# Antibody Fv substitutions against an XRE family transcriptional regulator

Target, an XRE family transcriptional regulator from Eubacteriales: MKLVPYGKRLIKLRGNRSQAEVAKAVGIATSTLGMYETEQRVPRDSTKIALAKYYKTTVQKIFLPKMSHKVT

Starting Fv, numbered sequentially along each chain: VH: EVQLVESGGGLVQPGGSLRLSCAASGFTFSDYPIHWVRQAPGKGLEWVASIGPLTGGSSYADSVKGRFTISADTSKNTAYLQMNSLRAEDTAVYYCARDYTGDDDDGDDGASYFGYWGQGTLVTVSS VL: DIQMTQSPSSLSASVGDRVTITCRASQSISKYLAWYQQKPGKAPKLLIYSASSLASGVPSRFSGSRSGTDFTLTISSLQPEDFATYYCQQVYLLPFTFGQGTKVEIK

The predicted pose of the binder on its target:
């Protein structure tokens, strides 16, 4: 199954802001945000909510699969 | 019980290659990053590489970029470190580690504290 | 890269002594610091995470504190099993970096 990459969506949402700026605003280490964006770590539900709130969007829009080719 | 077991270490000549394995059990392998940390004999600890097993997303220390490749096979609950173009300074005990998930009063901290370690595998690069 | 400078490099102490090891970060790392204990021939063991939080199963004689970029590991009453090398590690930025270690020897 090929999931829609939430890491790329996080990078796009961050835009021109630094990782440090966003990480500070949501209360995580800068390295942790970097690992979310490269999908080395999956955020806990509370962190997903904090990111969605910061970016003024929903957990679903960031983290849930969108229409894409699915292979399992 | 969380367990990590490294294997594949040995003696290799400079310029050679070696592949290390980190076999994981006792947790959902795809949920956690896996890290490689090395320790030269009598020296300190140096982070080498990290991987997210589900996606293969990875990061490397500058000292190994271009020579080492971290990978994971979720069907085998195993991470790998492919080491090419080995040098004498790569001589070390190589540990794999997983993030700590104990009670966290800080809630959403999510930082990578290395809570679980294997016992290590020795790599010796010598002519 | 963030440099972590530990002091002292080694120390000798008697059973029952209060032992303090310090670690200085070359820039702010907030609270994102861990302390590890490593005994000869063994893998490191996590003692402290988030600068001051005690990891599961670690004796309460171990504690951590932070003042700005200075971090301290304290052993309130040194025991014979505390002979080891101790490392700090910042996890604020990649690359993750360790201090050079502090060897604690029991007199």
């Amino acid at each position: 199954m090929k999931l829609v990459p939430y890491g790329k969506r996080l990078i796009k949402l961050r835009g021109n802001r630094s990782q440090a700026e966003v990480a500070k605003a949501v209360g995580i280490a800068t390295s942790t945000l970097g690992m979310y964006e490269t999908e080395q770590r999956v955020p806990r539900d509370s962190t997903k909510i904090a990111l969605a709130k910061y970016y003024k969007t929903t957990v679903q829009k960031i983290f849930l699969p969108k229409m894409s080719h699915k292979v399992t | 019980e969380v367990q990590l077991v490294e294997s594949g270490g040995g003696l290799v000549q400079p310029g050679g290659s070696l592949r290390l394995s980190c076999a994981a059990s006792g947790f959902t392998f795809s949920d956690y990053p896996i890290h490689w940390v090395r320790q030269a004999p009598g020296k300190g600890l140096e982070w080498v590489a990290s991987i997210g097993p589900l996606t293969g997303g990875s990061s490397y220390a500058d000292s190994v970029k271009g020579r080492f490749t971290i990978s994971a096979d979720t069907s085998k609950n195993t991470a790998y470190l492919q080491m090419n173009s080995l040098r004498a300074e790569d001589t070390a005990v190589y540990y794999c580690a997983r993030d700590y998930t104990g009670d966290d009063d800080d809630g959403d901290d999510g930082a990578s504290y290395f809570g679980y370690w294997g016992q290590g595998t020795l790599v010796t690069v010598s002519s | 890269d963030i440099q972590m400078t530990q002091s002292p490099s080694s120390l000798s102490a008697s059973v029952g002594d209060r032992v303090t090891i310090t670690c200085r970060a070359s820039q702010s790392i907030s609270k994102y610091l861990a302390w590890y204990q490593q005994k000869p021939g063994k893998a490191p063991k996590l003692l402290i995470y988030s600068a001051s939080s005690l990891a599961s199963g670690v004796p309460s004689r171990f504690s951590g504190s932070r003042s700005g970029t200075d971090f301290t590991l304290t052993i309130s009453s040194l025991q014979p099993e505390d002979f080891a090398t101790y490392y700090c590690q910042q996890v604020y930025l990649l690359p993750f970096t360790f201090g050079q270690g502090t060897k604690v020897e029991i007199k």

All structures and binding effects here were computed from modelled interfaces, not measured.

## Heavy Ser59Gln

Heavy Ser59Gln, in CDR-H2, was disfavored by the calculation, so the starting design remained the current lead. Serine had hydrogen-bonded to target Gln40. The longer glutamine may not have fitted there, but the mutant could not be placed reliably enough to tell.

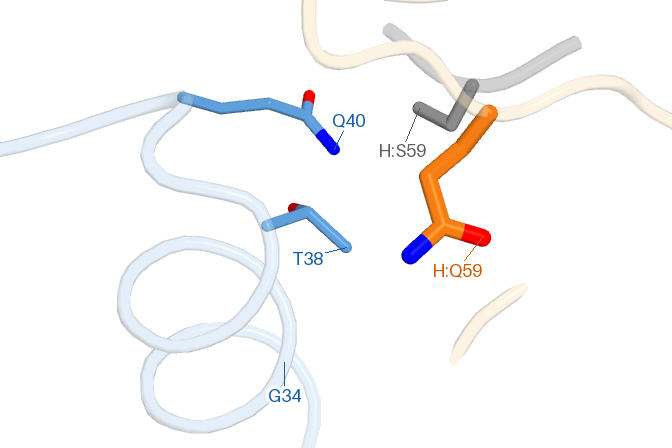
Heavy Ser59Gln near target Gly34, Thr38 and Gln40, with the old side chain gray, the new one orange and target residues blue. Here and below, any dashes link polar atoms that lie close in one sampled model; some don't hold up in repeat predictions, and the text doesn't count them.

## Heavy Pro33Arg

Heavy Pro33Arg, in CDR-H1, gave a poorer predicted binder and was dropped. Proline had rested against target Arg41. A bulky cation might crowd or repel that arginine, although the mutant's binding geometry was too uncertain to confirm this.

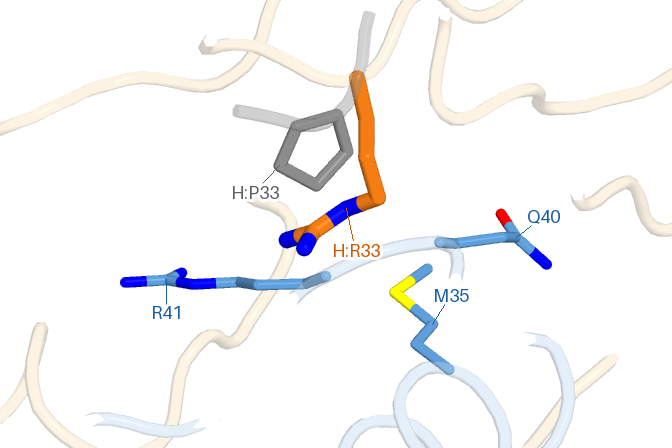
Heavy Pro33Arg with target Met35, Gln40 and Arg41.

## Light Tyr92Met

Light Tyr92Met, in CDR-L3, was predicted to improve binding and became the current lead. Tyrosine's side-chain contacts with target Thr30 gave way to methionine lying against Ala29, while the backbone hydrogen bonds to Thr30 and Ser31 survived. A flexible, nonpolar side chain plausibly suited the small alanine. Heavy Asp108 also gained a backbone hydrogen bond to target Arg44.

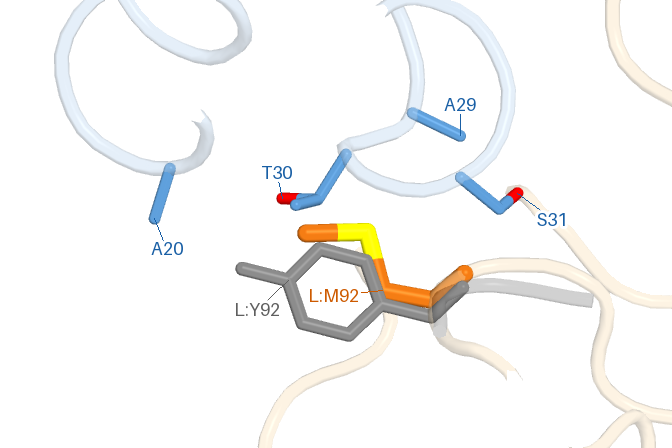
Light Tyr92Met with target Ala29, Thr30 and Ser31.

## Heavy Gly57Ser

With heavy Gly57Ser, in CDR-H2, the Fv was expected to be a weaker binder, and the current lead stood. Both glycine and serine only grazed target Thr38 and Gln40, so the contacts did not explain the decline.

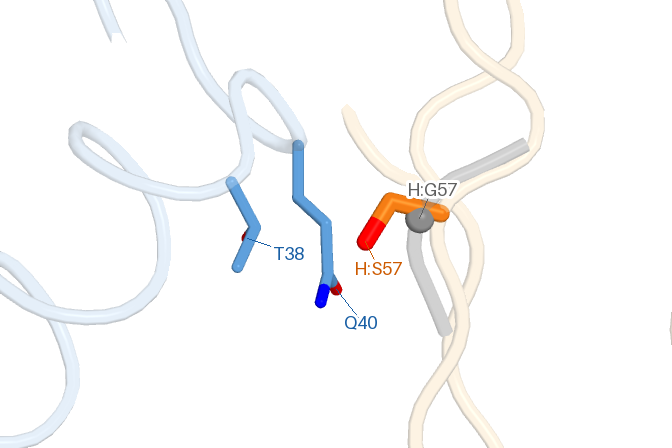
Heavy Gly57Ser beside target Thr38 and Gln40.

## Heavy Tyr100Arg

The calculation favored heavy Tyr100Arg, in CDR-H3, and it was carried forward. Tyrosine had made no consistent target contact, while arginine sat near target Arg41 and Arg44, normally a repulsive arrangement. Heavy Pro33 gained contact with target Met35 as light Phe96 lost it, and heavy Asp108 lost a salt bridge to Arg41. These changes offered no clear reason for the gain.

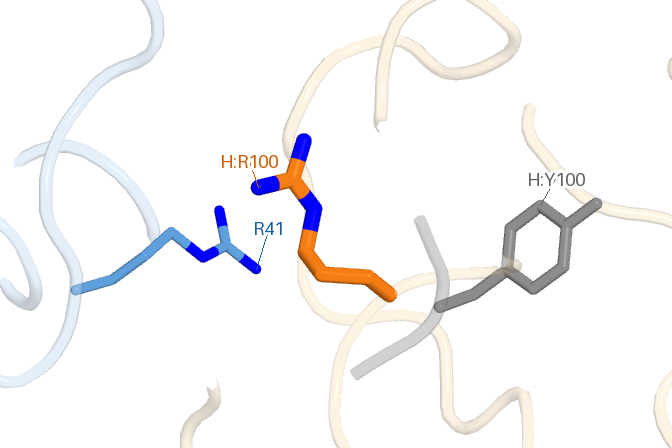
Heavy Tyr100Arg with target Arg41.

## Heavy Gly57Ser and Ala111Gly

Combining heavy Gly57Ser with heavy Ala111Gly, in CDR-H3, produced a far better predicted binder, which became the current lead. This time Ser57 hydrogen-bonded to target Thr38 and lay against Gln40, bonding to it through the backbone. Gly111 kept alanine's backbone hydrogen bond to target Arg41. Heavy Arg100 settled against target Arg44, and light Tyr32 gained a bond to the backbone of target Ile28.

Glycine's flexibility may have let the loops reseat. However, Ala111Gly was never tried alone, and Arg100 had arrived since the earlier serine mutant, so neither substitution could take sole credit.

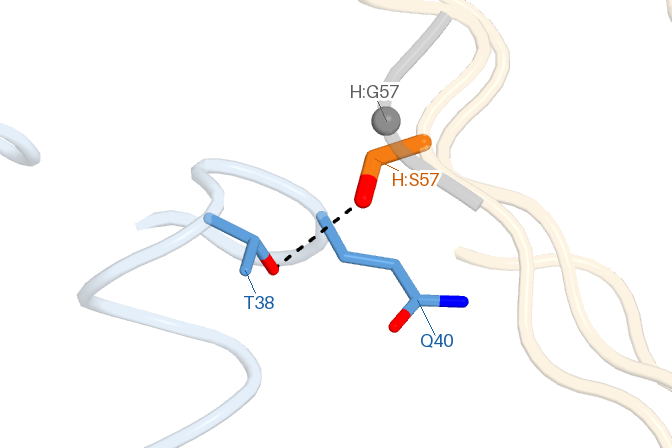
Heavy Gly57Ser with target Thr38 and Gln40.

## Heavy Pro33Asp and light Tyr32Trp

Heavy Pro33Asp plus light Tyr32Trp, in CDR-L1, was predicted to impair binding, and neither was kept. Aspartate traded proline's packing against target Met35 and Arg41 for a hydrogen bond to Gln40. Tryptophan covered target Gly27, Ile28 and Ala29 but lost tyrosine's hydrogen bonds to the Gly27 and Ile28 backbone. Heavy Ser57 lost its hydrogen bonds too. Either substitution could have been responsible.

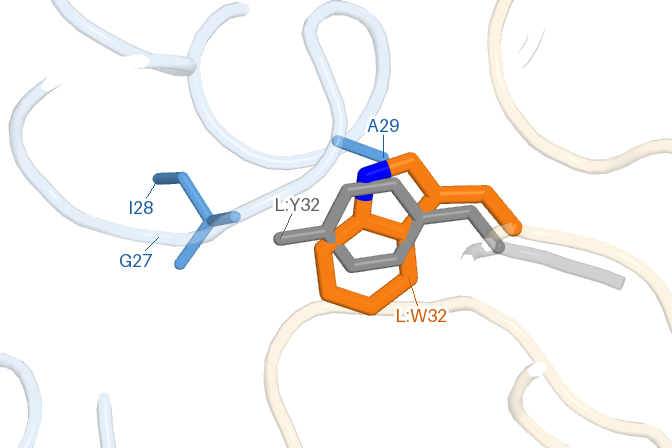
Light Tyr32Trp against target Gly27, Ile28 and Ala29.

## Heavy Asp105Gly

Heavy Asp105Gly, in CDR-H3, left predicted binding about the same and was not adopted. Both residues hydrogen-bonded to target Arg44 through their backbone, suggesting that the carboxylate was dispensable. New contacts between heavy Asp106 and target Ser46 brought no net benefit.

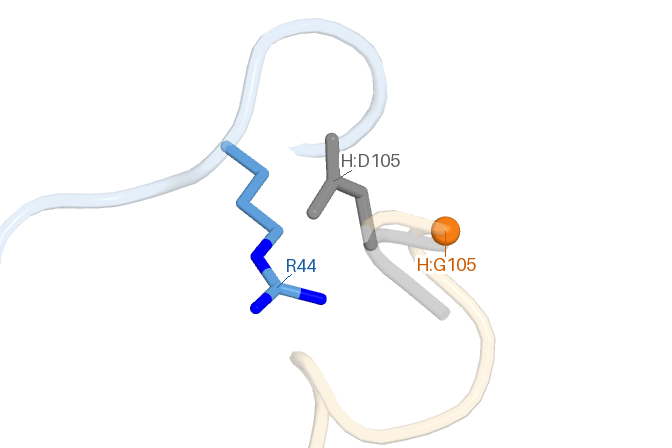
Heavy Asp105Gly beside target Arg44.

## Heavy Gly102Ser and Asp106Glu

The calculation was essentially indifferent to heavy Gly102Ser with heavy Asp106Glu, both in CDR-H3, so the current lead stayed. The original residues had only skimmed the target. Ser102 made a backbone hydrogen bond to target Arg44, and the longer Glu106 lay against Arg44 and bonded to Ser46. Perhaps ordering a flexible loop cost as much as these contacts returned.

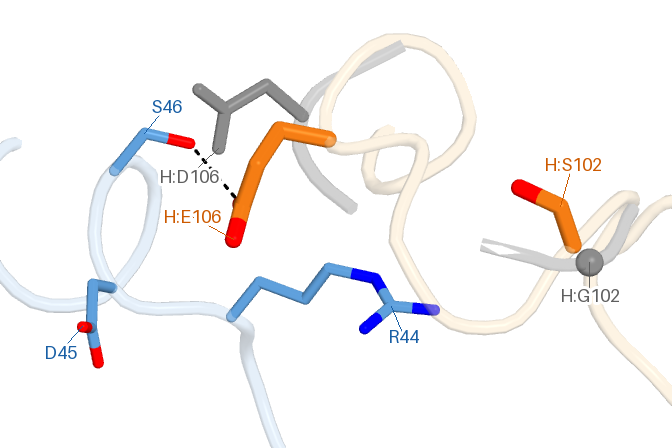
Heavy Gly102Ser and Asp106Glu with target Arg44, Asp45 and Ser46.

## Heavy Arg100Asp

Heavy Arg100Asp was strongly disfavored by the calculation and discarded. In the current lead, arginine had hydrogen-bonded to the backbone of target Val42 and lain along Arg44. Aspartate hardly reached Arg41, and heavy Asp109 lost its backbone hydrogen bond to target Tyr36. Reach and hydrogen bonding apparently mattered more than complementary charge.

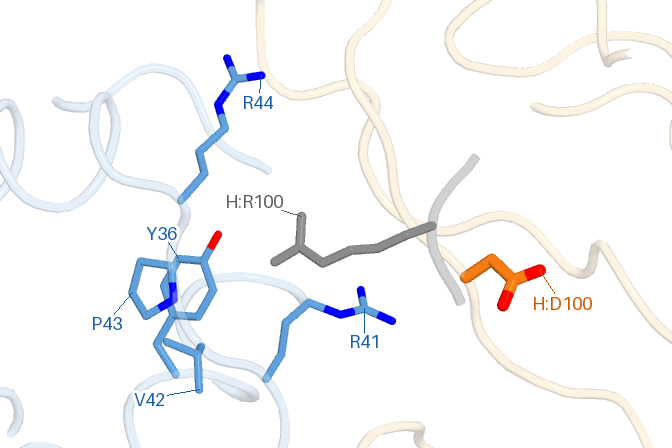
Heavy Arg100Asp with target Arg41, Val42 and Arg44.

## Heavy Gly52Asn and Ser59Ala

A much poorer predicted binder resulted from heavy Gly52Asn with heavy Ser59Ala, both in CDR-H2, and the pair was rejected. In the current lead, both positions had only brushed target Gln40. Asparagine may have crowded the loop, or the serine hydroxyl may have been missed, but no dependable binding mode emerged to distinguish these possibilities.

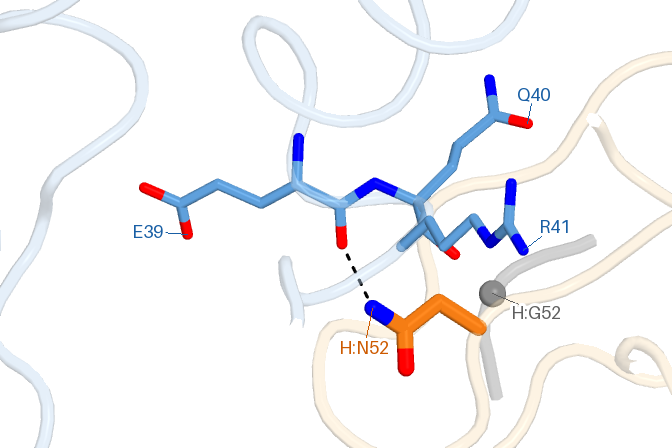
Heavy Gly52Asn near target Glu39, Gln40 and Arg41.

## Heavy Ser58His and Arg100Leu

The mutant carrying heavy Ser58His, in CDR-H2, and heavy Arg100Leu was expected to be a much weaker binder and was set aside. Histidine, like serine, scarcely met target Gln40. Leucine lost arginine's hold on target Val42 and Arg44 without finding another, and heavy Ser57 lost its hydrogen bonds. Removing arginine seemed the likelier cause, though this mutant did not isolate it.

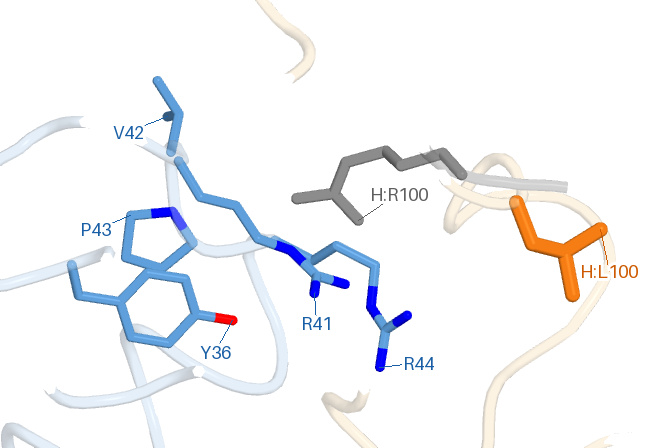
Heavy Arg100Leu with target Arg41, Val42 and Arg44.

## Heavy Ser112Val

Heavy Ser112Val, in CDR-H3, was predicted to impair binding severely and was not retained. Serine had sat at the edge of contact with target Thr32, Met35 and Arg41. Valine pressed against Met35, while heavy Pro33 lost that contact and heavy Ser57 lost its hydrogen bonds. The branched side chain may have pushed neighboring loops out of position.

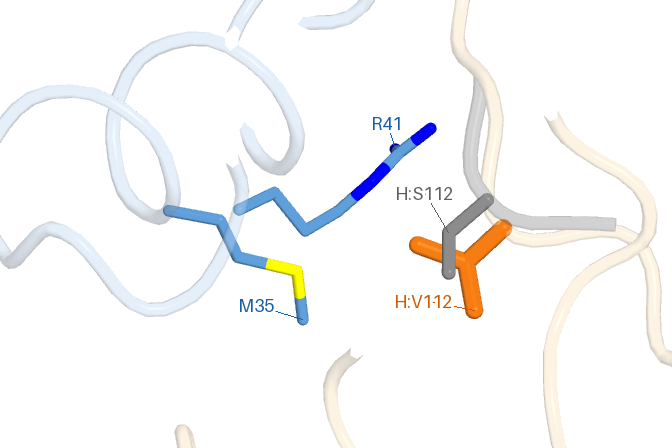
Heavy Ser112Val with target Met35 and Arg41.

## Heavy Ser57His

Predicted binding hardly moved with heavy Ser57His, so serine stayed. Histidine replaced serine's hydrogen bonds with bonding to the backbone of target Thr38, and it rested against Thr38 and Gln40. The site evidently had room for a larger polar residue.

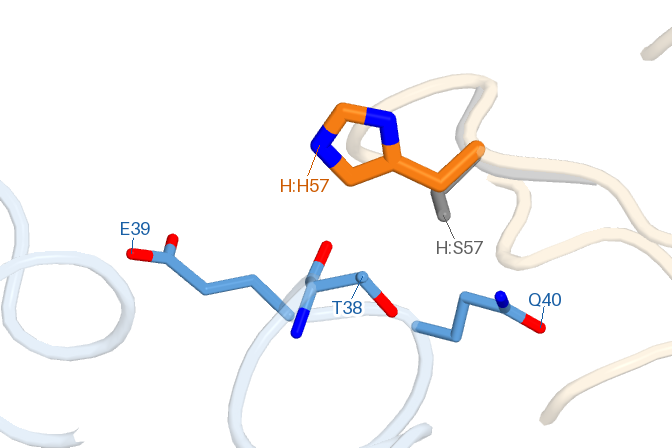
Heavy Ser57His with target Thr38, Glu39 and Gln40.

## Light Tyr32Leu

Light Tyr32Leu made a far poorer predicted binder and was dropped. Tyrosine had covered target Ile28 and Ala29 while hydrogen-bonding to the Gly27 and Ile28 backbone. Leucine lacks both the ring and the hydroxyl, a plausible cause, although the mutant's placement was unreliable.

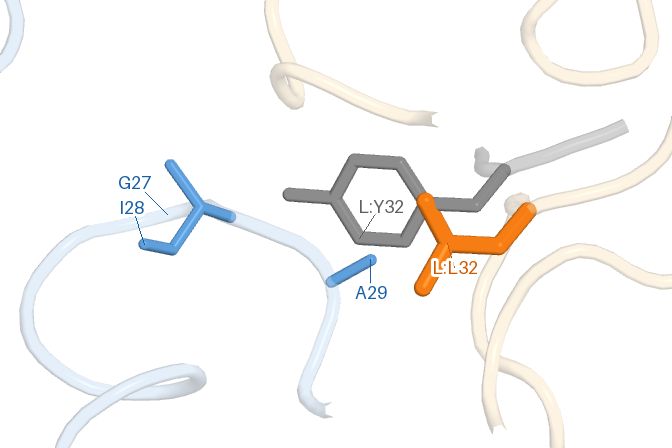
Light Tyr32Leu near target Gly27, Ile28 and Ala29.

## Heavy Arg100Pro

The calculation strongly disfavored heavy Arg100Pro, leaving the current lead unchanged. Proline made only glancing contact with target Arg41 and lost arginine's contacts with Val42 and Arg44. Heavy Ser57 again lost its hydrogen bonds. Like aspartate and leucine, proline probably lacked the necessary polar reach.

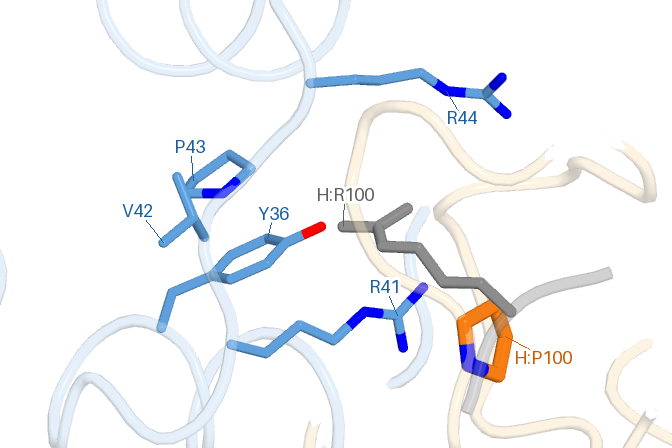
Heavy Arg100Pro with target Arg41, Val42 and Arg44.

## What the predictions favor

The best design combined light Tyr92Met with heavy Gly57Ser, Tyr100Arg and Ala111Gly. It had a confidently modelled interface and was a far better predicted binder than the start.

Final design: VH: EVQLVESGGGLVQPGGSLRLSCAASGFTFSDYPIHWVRQAPGKGLEWVASIGPLTGSSSYADSVKGRFTISADTSKNTAYLQMNSLRAEDTAVYYCARDRTGDDDDGDDGGSYFGYWGQGTLVTVSS VL: DIQMTQSPSSLSASVGDRVTITCRASQSISKYLAWYQQKPGKAPKLLIYSASSLASGVPSRFSGSRSGTDFTLTISSLQPEDFATYYCQQVMLLPFTFGQGTKVEIK

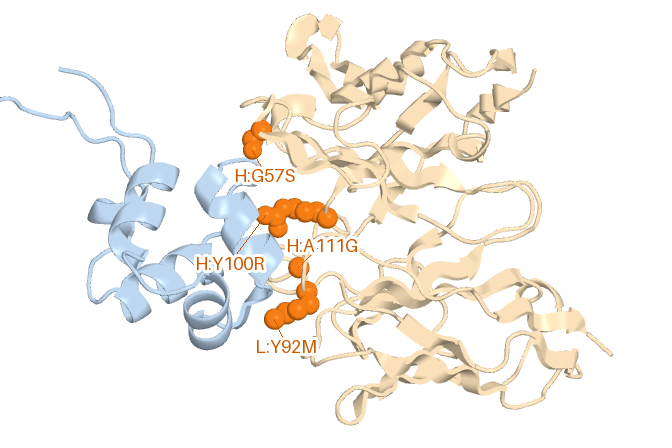
The final complex, with the target pale blue, the binder pale orange and side chains that differ from the start as orange spheres.

Around target Arg41 and Arg44, the predictions favored an acidic CDR-H3 with extensive backbone hydrogen bonding. Heavy Asp99 and Asp108 supplied salt bridges, Asp109 bonded to target Tyr36 and Thr47, and Gly110 and Gly111 contributed backbone contacts. Heavy position 100 nevertheless did best with arginine, which reached the backbone of target Val42.

Along target Gly27 to Ser31, they favored light Tyr32 for its ring and hydroxyl, and light Met92 for nonpolar packing alongside backbone bonds. Near target Thr38 and Gln40, serine or histidine suited heavy position 57 in the final background, while compact heavy Pro33 covered target Met35 and Arg41.

The predictions argued against enlarging heavy Pro33, Ser59 or Ser112, replacing light Tyr32, or choosing heavy position 100 by charge alone. Extra contacts from heavy positions 102 and 106 brought no predicted gain.